# Editing a minibinder against a Novosphingobium DUF559 protein

Target, a DUF559 domain-containing protein from Novosphingobium: MTERKTLGVSKADAPKADARSSFNVTGARLERLKERARDQRRNPTEAQEALWAELSGSKLGGVKFTRQAVVGSAIVDFACPSRWIVVSLSTADANPEVETLQDKKLSDVGIRVLRFSEEAVLGDRESVMKTIVSEINKPFDKRSARSQFAPRMESAEG

Starting binder, 65 residues: SQEEIEEALYKASMDAYFEFMDYMDANKDDDDDDDEKLQDILYEIRKKYFAKALAEIEKRMKENQ

In silico complex, binder last:
Amino acid sequence: MTERKTLGVSKADAPKADARSSFNVTGARLERLKERARDQRRNPTEAQEALWAELSGSKLGGVKFTRQAVVGSAIVDFACPSRWIVVSLSTADANPEVETLQDKKLSDVGIRVLRFSEEAVLGDRESVMKTIVSEINKPFDKRSARSQFAPRMESAEG
Amino acid sequence: SQEEIEEALYKASMDAYFEFMDYMDANKDDDDDDDEKLQDILYEIRKKYFAKALAEIEKRMKENQ
């Protein structure tokens, strides 16, 4: 991207190019997340593949799940969008402080985050599924949730 | 500032996801859509919100000259 006006102008602009350039760099990072998410859908981990087999095809009472999608600035492994639920898996080398901050940003706007280790999915999948089904079956009133959290989405608590 | 730009893009991405959640709730009784079609829908919504966010930033930059 060039930010110069014509070379015949004697006026030198202040660095407004930095703000537009920063937008483009940050936007490109988010677009790379989209490509990374697509790669993950094509090359899932063993745990991701195993859990998707349980969640896909509306098997849990007709609710639909998505997998590996960009939400905000992170890839979430699974989501039930109609119930405002996200399910994320942690690898053994994940940074728990980063994951906690990401989860909080979602929970602050009313999205319920369930997080499991990949080891639990592979070694104790029945317990993982019980937890997910329990959360899906809790009463969820979309209008009440929207009223409670909509101002937070517009506030500085990002 | 860089922080303001990151916040604007984060907000745009979340607004897009909330619109996507509304879409999924409104269309929950359709044929079970394949996963990649739903990803394409989310992506198109996000492009809309990103374009709006960029336009607002460019407007502010002009007003500050």

The site centers on target strand residues Ala69, Val70, Val71 and Trp84, along with Pro81 and Ile111. Target helices add nonpolar Phe23 and Leu30 and charged residues such as Glu31, Lys34, Arg41, Lys142 and Arg146. The binder meets this surface with two helices joined by an acidic loop.

All structures and binding effects here are computed, not measured, and may be mistaken. Each candidate is made from the baseline, the best design so far, and its edits carry forward only if it becomes the new baseline.

## The faces of the two helices

Problem: How would Tyr17Phe with Ile57Ser change the binder's engagement with the target?

Solution: The pair weakens predicted engagement. In the binder's first helix, Phe17 rests against target Val71 and Ile111 as tyrosine does. In the second, Ser57 still meets target Phe23, but a small polar side chain is generally a poorer partner for an aromatic ring than isoleucine. That may explain the loss, though neither edit is tested alone.

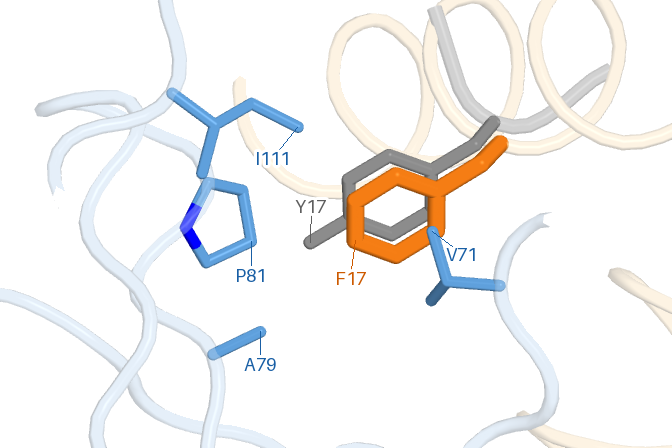
Tyr17Phe, with the old side chain gray, the new one orange, and target Val71, Ala79, Pro81 and Ile111 blue. Only one of the repeated predictions is pictured each time, with dashes for its possible hydrogen bonds; the description keeps to bonds found in a majority of the models.

Problem: Would Met24Tyr with Tyr43Glu help or hurt the interaction?

Solution: Hurt, by prediction. Binder position 24 keeps its contact with target Lys64 and Pro81. On the second helix, binder Tyr43 hydrogen-bonds to target Glu31 and lies against target Lys34. Glutamate gains a salt bridge to that lysine but replaces the hydrogen bond with a close approach of negative charges, plausibly a poor trade.

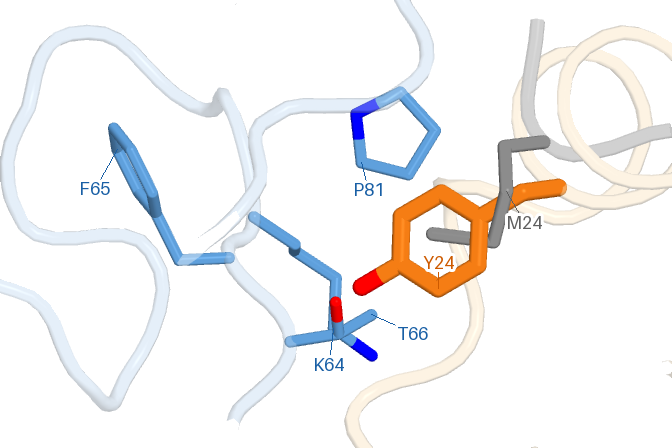
Met24Tyr beside target Lys64, Phe65, Thr66 and Pro81.

Problem: Are Ser1Asn and Met21Gly together likely to hurt the interaction?

Solution: No, they are predicted to help, and both enter the new baseline. Binder position 1 has no lasting target contact either way. Binder Met21 presses against target Pro81, Trp84 and Ile111, whereas glycine only grazes the surface. Meanwhile binder Tyr17 reaches target Pro81, binder Met24 reaches target Thr66, and binder Lys11 reaches target Met153. Removing bulk may let the first helix settle better, though the effects of the edits are not separated.

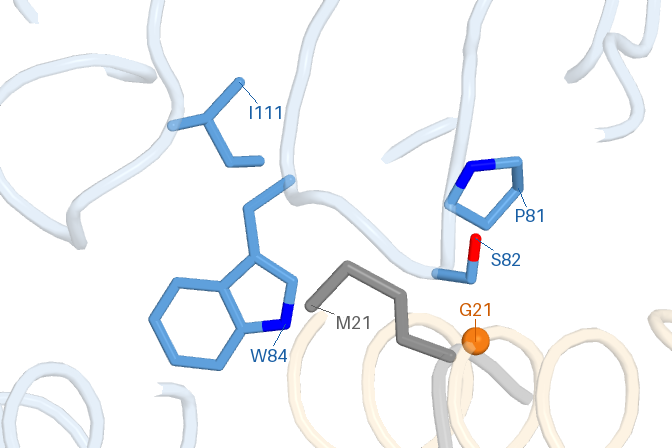
Met21Gly beside target Pro81, Ser82, Trp84 and Ile111.

Problem: Suppose Lys28His and Tyr43Arg are introduced. What happens to binding?

Solution: It is expected to weaken. Binder loop position 28 only brushes target Gly62 and Lys64 with either side chain. Binder Arg43 gives up the tyrosine's contacts with target Glu31 and Lys34 and finds no stable replacement. Arginine could in principle pair with the glutamate, but the neighboring lysine may discourage it.

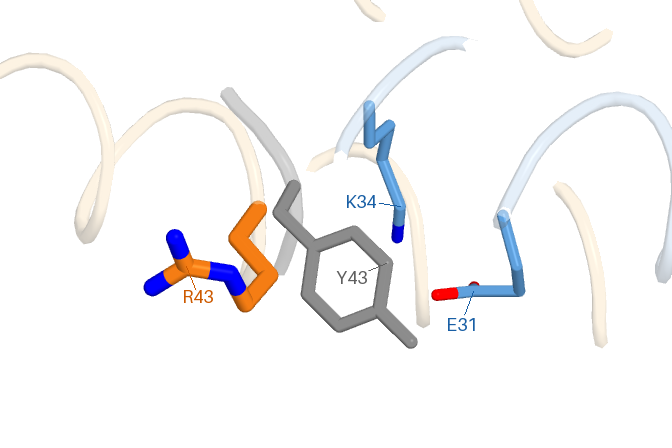
Tyr43Arg beside target Glu31 and Lys34.

## The loop and the target's arginines

Problem: Would the Lys28Gly, Leu42Ile candidate bind more weakly than the baseline, or more strongly?

Solution: More weakly, in the prediction. Binder position 28 stays at the fringe of the site. On the second helix, binder Leu42 lightly touches target Ala69 and Val70, and isoleucine loses that touch. Both replacements change backbone preferences, but such faint contacts do not explain the result well.

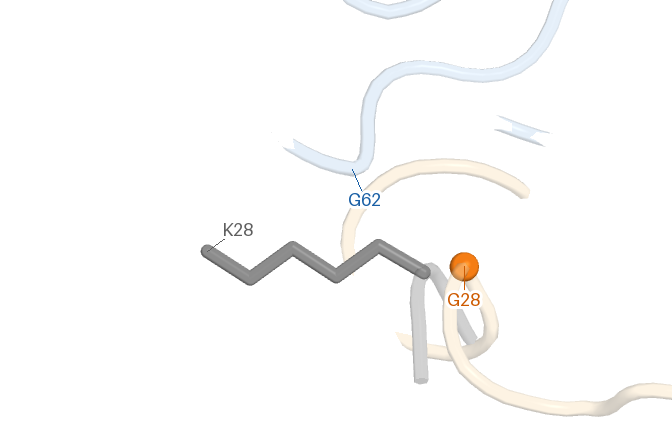
Lys28Gly beside target Gly62.

Problem: True or false: with Asp30Asn and Glu36Asp, the binder no longer binds as well as the baseline.

Solution: False; predicted binding is about equal, so the baseline stays. Binder position 30 makes a backbone hydrogen bond with target Lys64, which survives the edit. Binder Asp36, though shorter than glutamate, still forms salt bridges with target Arg38 and Arg41.

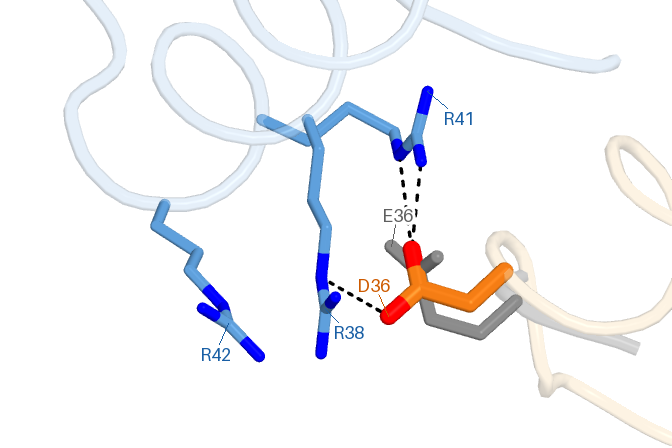
Glu36Asp beside target Arg38, Arg41 and Arg42.

Problem: How would Glu36Leu with Glu58Ser change engagement with the target?

Solution: Modelled engagement weakens. These binder glutamates sit toward opposite ends of the second helix, Glu36 pairing with target Arg38 and Arg41, and Glu58 with target Arg20. Neither neutral replacement holds any contact. Lost charge pairing is the likely cause, with each edit's share unknown.

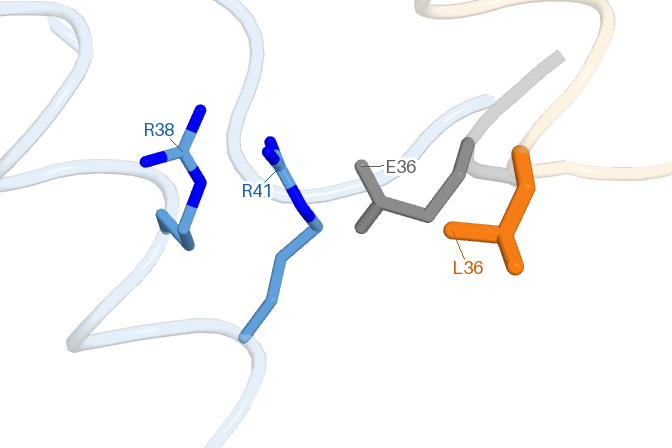
Glu36Leu beside target Arg38 and Arg41.

## The first helix, from target Gly72 to Lys142

Problem: Would Ser13Ala with Asp25Glu help or hurt?

Solution: Neither, really, as computed. Binder Ala13 stays against target Gly72 but loses serine's hydrogen bond to its backbone. Binder Glu25 loses the salt bridge to target Lys142 and only skims target Ser82. These polar contacts seem dispensable, although alanine's preference for helices might offset a cost.

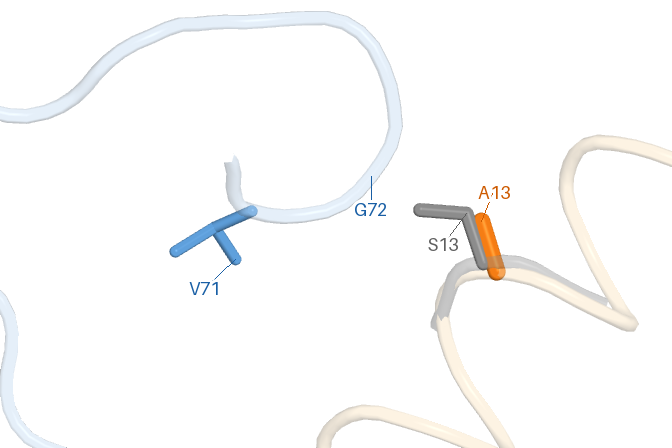
Ser13Ala beside target Val71 and Gly72.

Problem: Is Phe18Trp with Arg46Ile likely to hurt the interaction?

Solution: Yes, and the predicted loss is large. Binder Phe18 nestles among target Trp84, Val109 and Ile111. Tryptophan keeps target Trp84 but leaves the others for target Lys142 and Arg146, which lose salt bridges to binder Asp25 and Asp22, respectively. Binder Ile46 keeps arginine's contact with target Val70 and adds target Leu30. The larger ring may fit its hydrophobic patch poorly, though losing the arginine could also contribute.

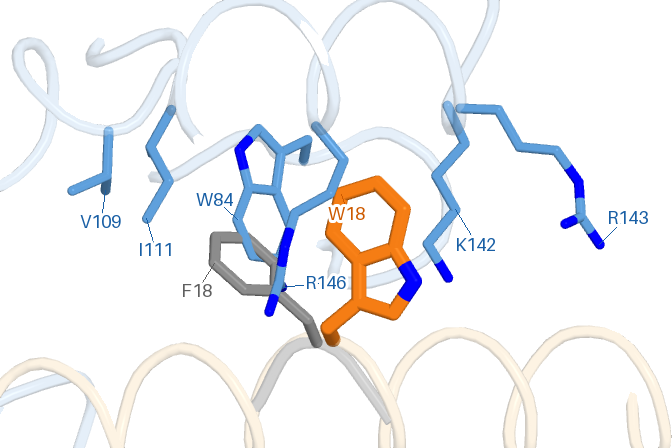
Phe18Trp beside target Trp84, Val109, Ile111, Lys142 and Arg146.

Problem: Suppose Asp25Glu and Asp30Ser are introduced. What happens to binding?

Solution: Little change is predicted. Binder Glu25 again gives up the salt bridge to target Lys142, supporting the idea that this pairing matters little. Binder Ser30 preserves the backbone hydrogen bond with target Lys64, which apparently needs no particular side chain.

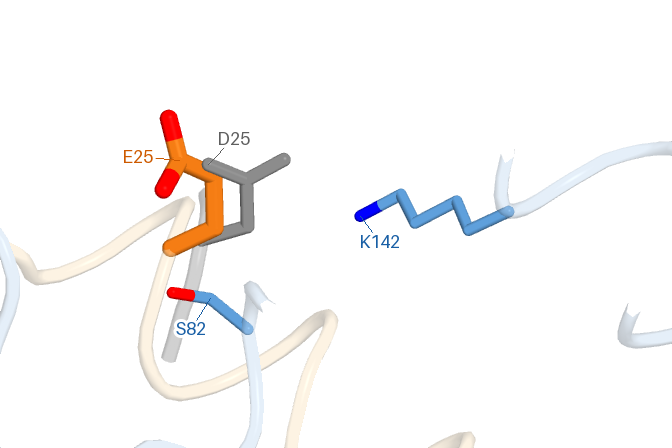
Asp25Glu beside target Ser82 and Lys142.

## The second helix along target Thr66 and Arg67

Problem: Would the Asp31Arg, Leu38Val candidate bind more weakly than the baseline, or more strongly?

Solution: Probably neither; the predictions are roughly equal. Reversing the charge at binder loop position 31 removes only a glancing contact with target Lys64. Binder position 38 just reaches target Thr66 as either leucine or valine, so little changes at the interface.

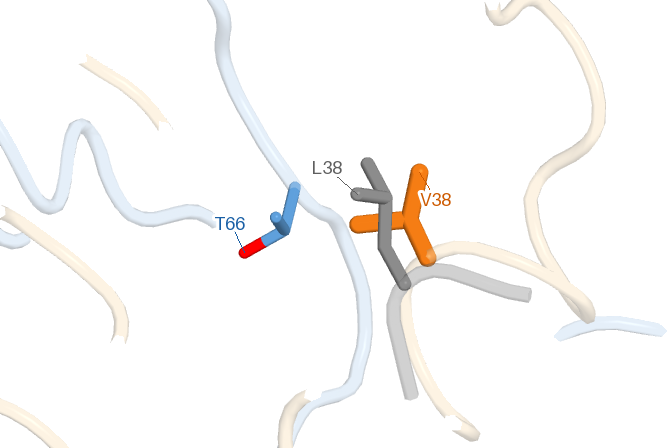
Leu38Val beside target Thr66.

Problem: True or false: with Gln39Arg and Leu54Phe, the binder no longer binds as well as the baseline.

Solution: True, it is predicted to bind less well. Binder Arg39 keeps glutamine's hydrogen bond to the backbone of target Arg67 but brings positive charge close to target Arg41. Binder Glu36 also loses its pairing with target Arg38. Binder Phe54 meets target Arg20 and Phe23 just as leucine does. Repulsion is a plausible cause, though the added bulk at position 54 cannot be excluded.

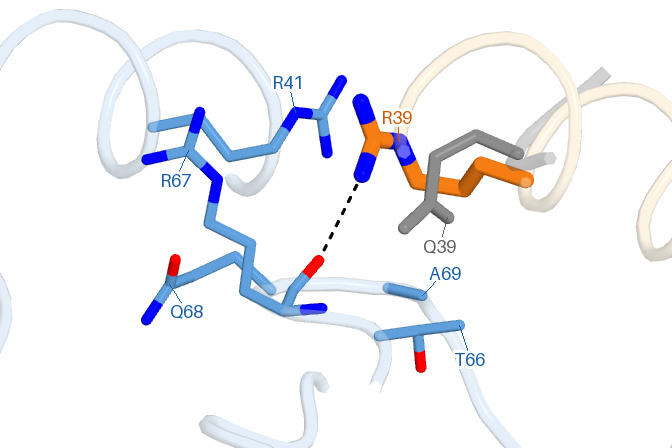
Gln39Arg beside target Arg41, Thr66, Arg67, Gln68 and Ala69.

Problem: How would Asp31Gly with Leu38Ile change engagement?

Solution: Computed engagement stays about the same. Binder Gly31 drops aspartate's faint contact with target Lys64, while binder Ile38 grazes target Thr66 as leucine does. Both positions again look tolerant.

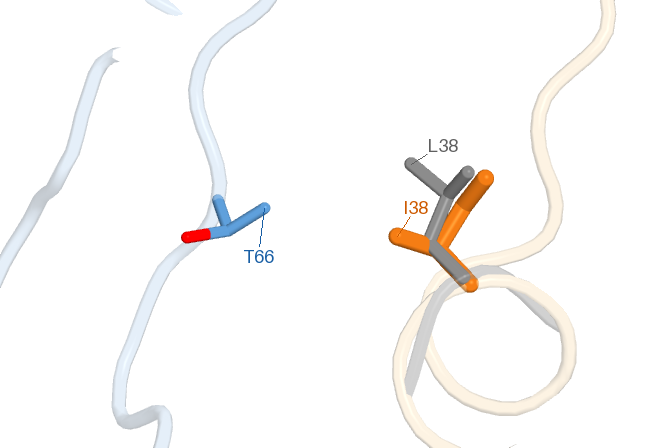
Leu38Ile beside target Thr66.

Problem: Would Leu38Asn with Tyr43Leu help or hurt?

Solution: They are expected to hurt. Binder Asn38 loses the light touch on target Thr66. Binder Leu43 still lies against target Lys34, but has no hydroxyl to offer target Glu31 and loses contact with it. Alongside the glutamate and arginine candidates, this suggests that tyrosine suits the spot by serving both target residues at once.

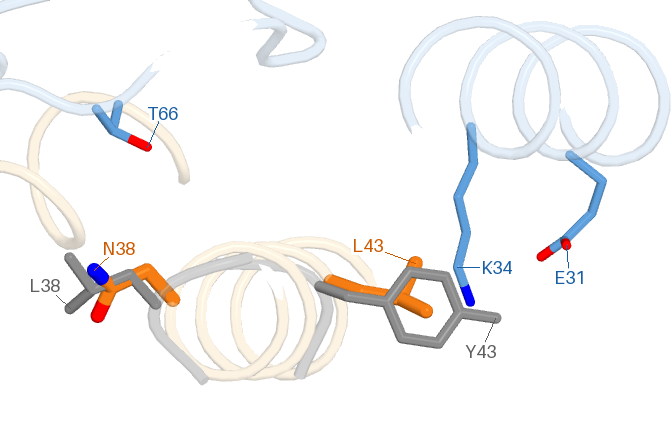
Tyr43Leu and Leu38Asn with target Glu31, Lys34 and Thr66.

## The length of the first helix

Problem: Is Glu6Ser with Asp25Glu likely to hurt the interaction?

Solution: No, the modelled interaction stays about the same. Binder Glu6 is only loosely in touch with target Thr26 and Arg29 in this baseline, so serine has little to lose. Binder Glu25 once more forfeits the salt bridge to target Lys142, while binder Asp33 gains one with target Lys64.

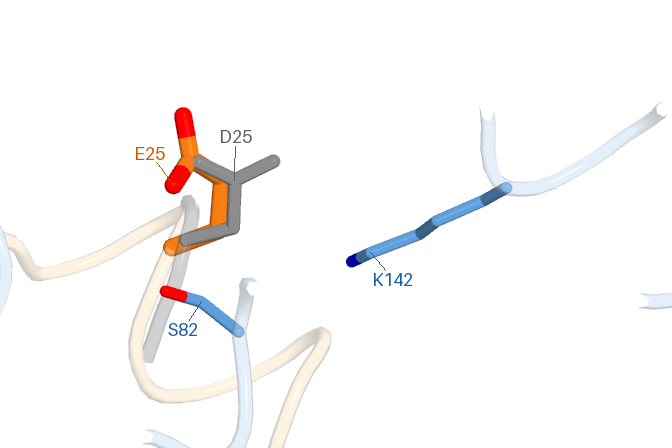
Asp25Glu beside target Ser82 and Lys142.

Problem: Suppose Tyr10Trp and Tyr17Phe are introduced. What happens to binding?

Solution: It is predicted to improve, and both edits enter the new baseline. Binder Trp10 keeps tyrosine's contacts with target Gly72 and Lys105 and extends to target Ser73 and Val109. Binder Phe17 adds target Ala79 to Val71, Pro81 and Ile111. Between them, binder Met14 gains target Leu106 and Ile111. Broader nonpolar packing is a reasonable explanation. Tyr17Phe also appears in the unfavorable pairing with Ile57Ser, so its own effect remains uncertain.

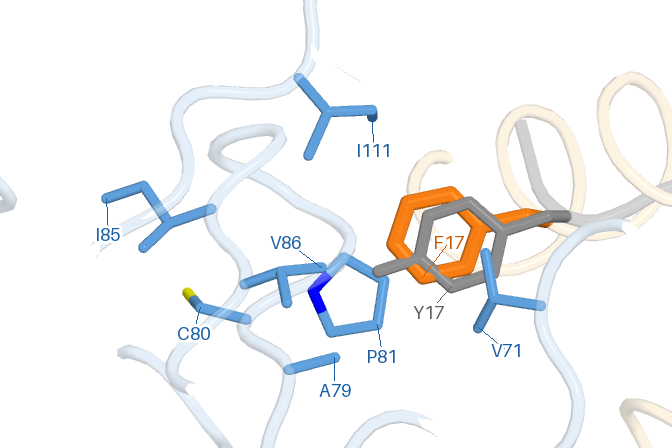
Tyr17Phe beside target Val71, Ala79, Pro81 and Ile111.

## The loop and its flanking turns

Problem: Would the Glu36Asp, Leu42Ile candidate bind more weakly than the baseline, or more strongly?

Solution: Weaker binding is predicted. Binder Asp36 retains the salt bridge to target Arg41, but binder Ile42 again loses touch with target Ala69 and Val70. Since Glu36Asp is tolerated in an earlier pairing, suspicion falls on isoleucine, whose branching near the backbone suits helices less well than leucine's shape.

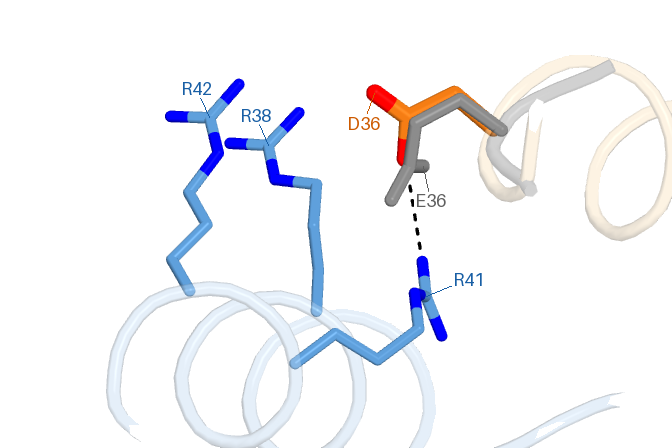
Glu36Asp beside target Arg38, Arg41 and Arg42.

Problem: True or false: with Lys28Glu and Asp30Ser, the binder no longer binds as well as the baseline.

Solution: False; it is expected to bind about as well. Binder position 28 still only skims target Gly62 and Lys64 despite its reversed charge, and binder Ser30 keeps the backbone hydrogen bond with that lysine.

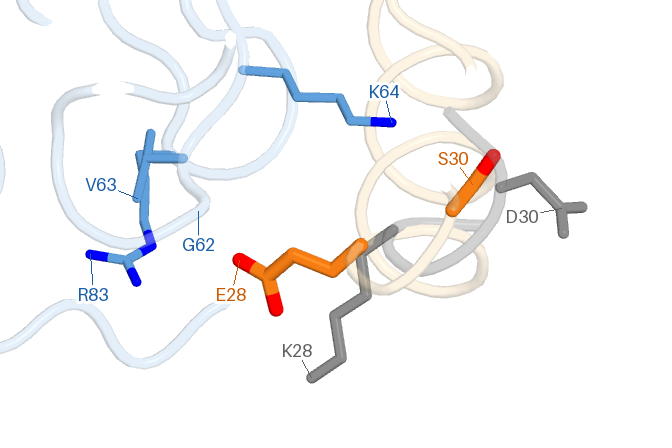
Lys28Glu and Asp30Ser beside target Gly62, Val63, Lys64 and Arg83.

Problem: How would Asp22Glu with Leu42Ala change engagement?

Solution: Predicted engagement weakens. Binder Asp22 bridges target Lys142 and Arg146, whereas the longer glutamate pairs only with the arginine. Binder Ala42 loses leucine's light contact with target Ala69 and Val70. Farther away, binder Trp10 loses target Ser73 and Val109. Either edit could be responsible, perhaps by altering how the helices sit.

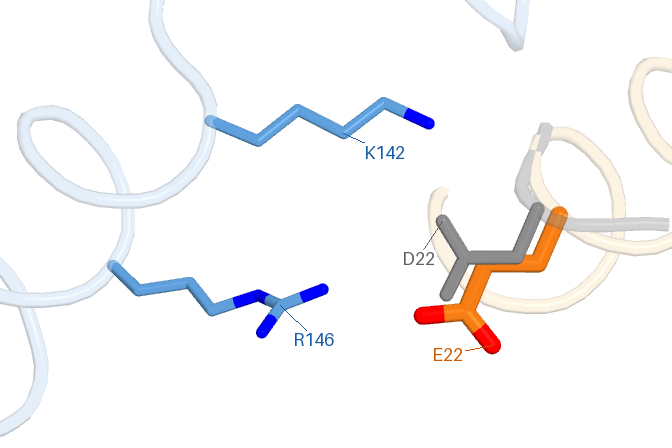
Asp22Glu beside target Lys142 and Arg146.

## The whole interface

The best design carries Ser1Asn, Tyr10Trp, Tyr17Phe and Met21Gly. It is predicted to be far better than the start, and its interface is modelled with confidence.

Final binder: NQEEIEEALWKASMDAFFEFGDYMDANKDDDDDDDEKLQDILYEIRKKYFAKALAEIEKRMKENQ

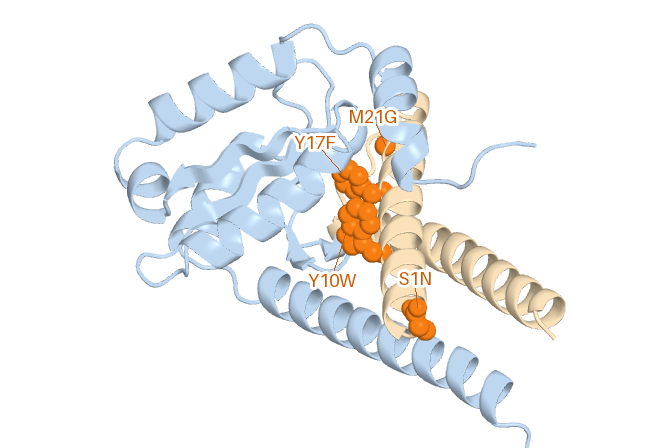
The final complex, with the target pale blue, the binder pale orange, and side chains that differ from the start as orange spheres.

Because the edits come in pairs, preferences at single positions are inferences. On the binder's first helix, the predictions favor a nonpolar stripe of Trp10, Met14, Phe17 and Phe18 over target Val71, Trp84, Val109 and Ile111, followed by glycine at binder position 21. Binder Ile5, Leu9, Leu54 and Ile57 supply nonpolar cover for target Phe23.

Around this core, they favor acidic binder residues facing the target's positive charges: Asp22 for target Lys142 and Arg146, either acid at position 36 for target Arg41, and Glu58 for target Arg20. The binder's second helix fares best with neutral Gln39, with Leu42 despite its scant contact, and with Tyr43, whose ring and hydroxyl suit target Lys34 and Glu31. Binder positions 6, 13, 25, 30 and 31 tolerate the replacements tried, and position 38 accepts valine or isoleucine.

The predictions favor avoiding a larger ring at binder position 18, especially together with isoleucine at 46. They also argue against positive charge at 39, serine at 57, removing the acids at 36 and 58 together, and replacing binder Leu42 or Tyr43.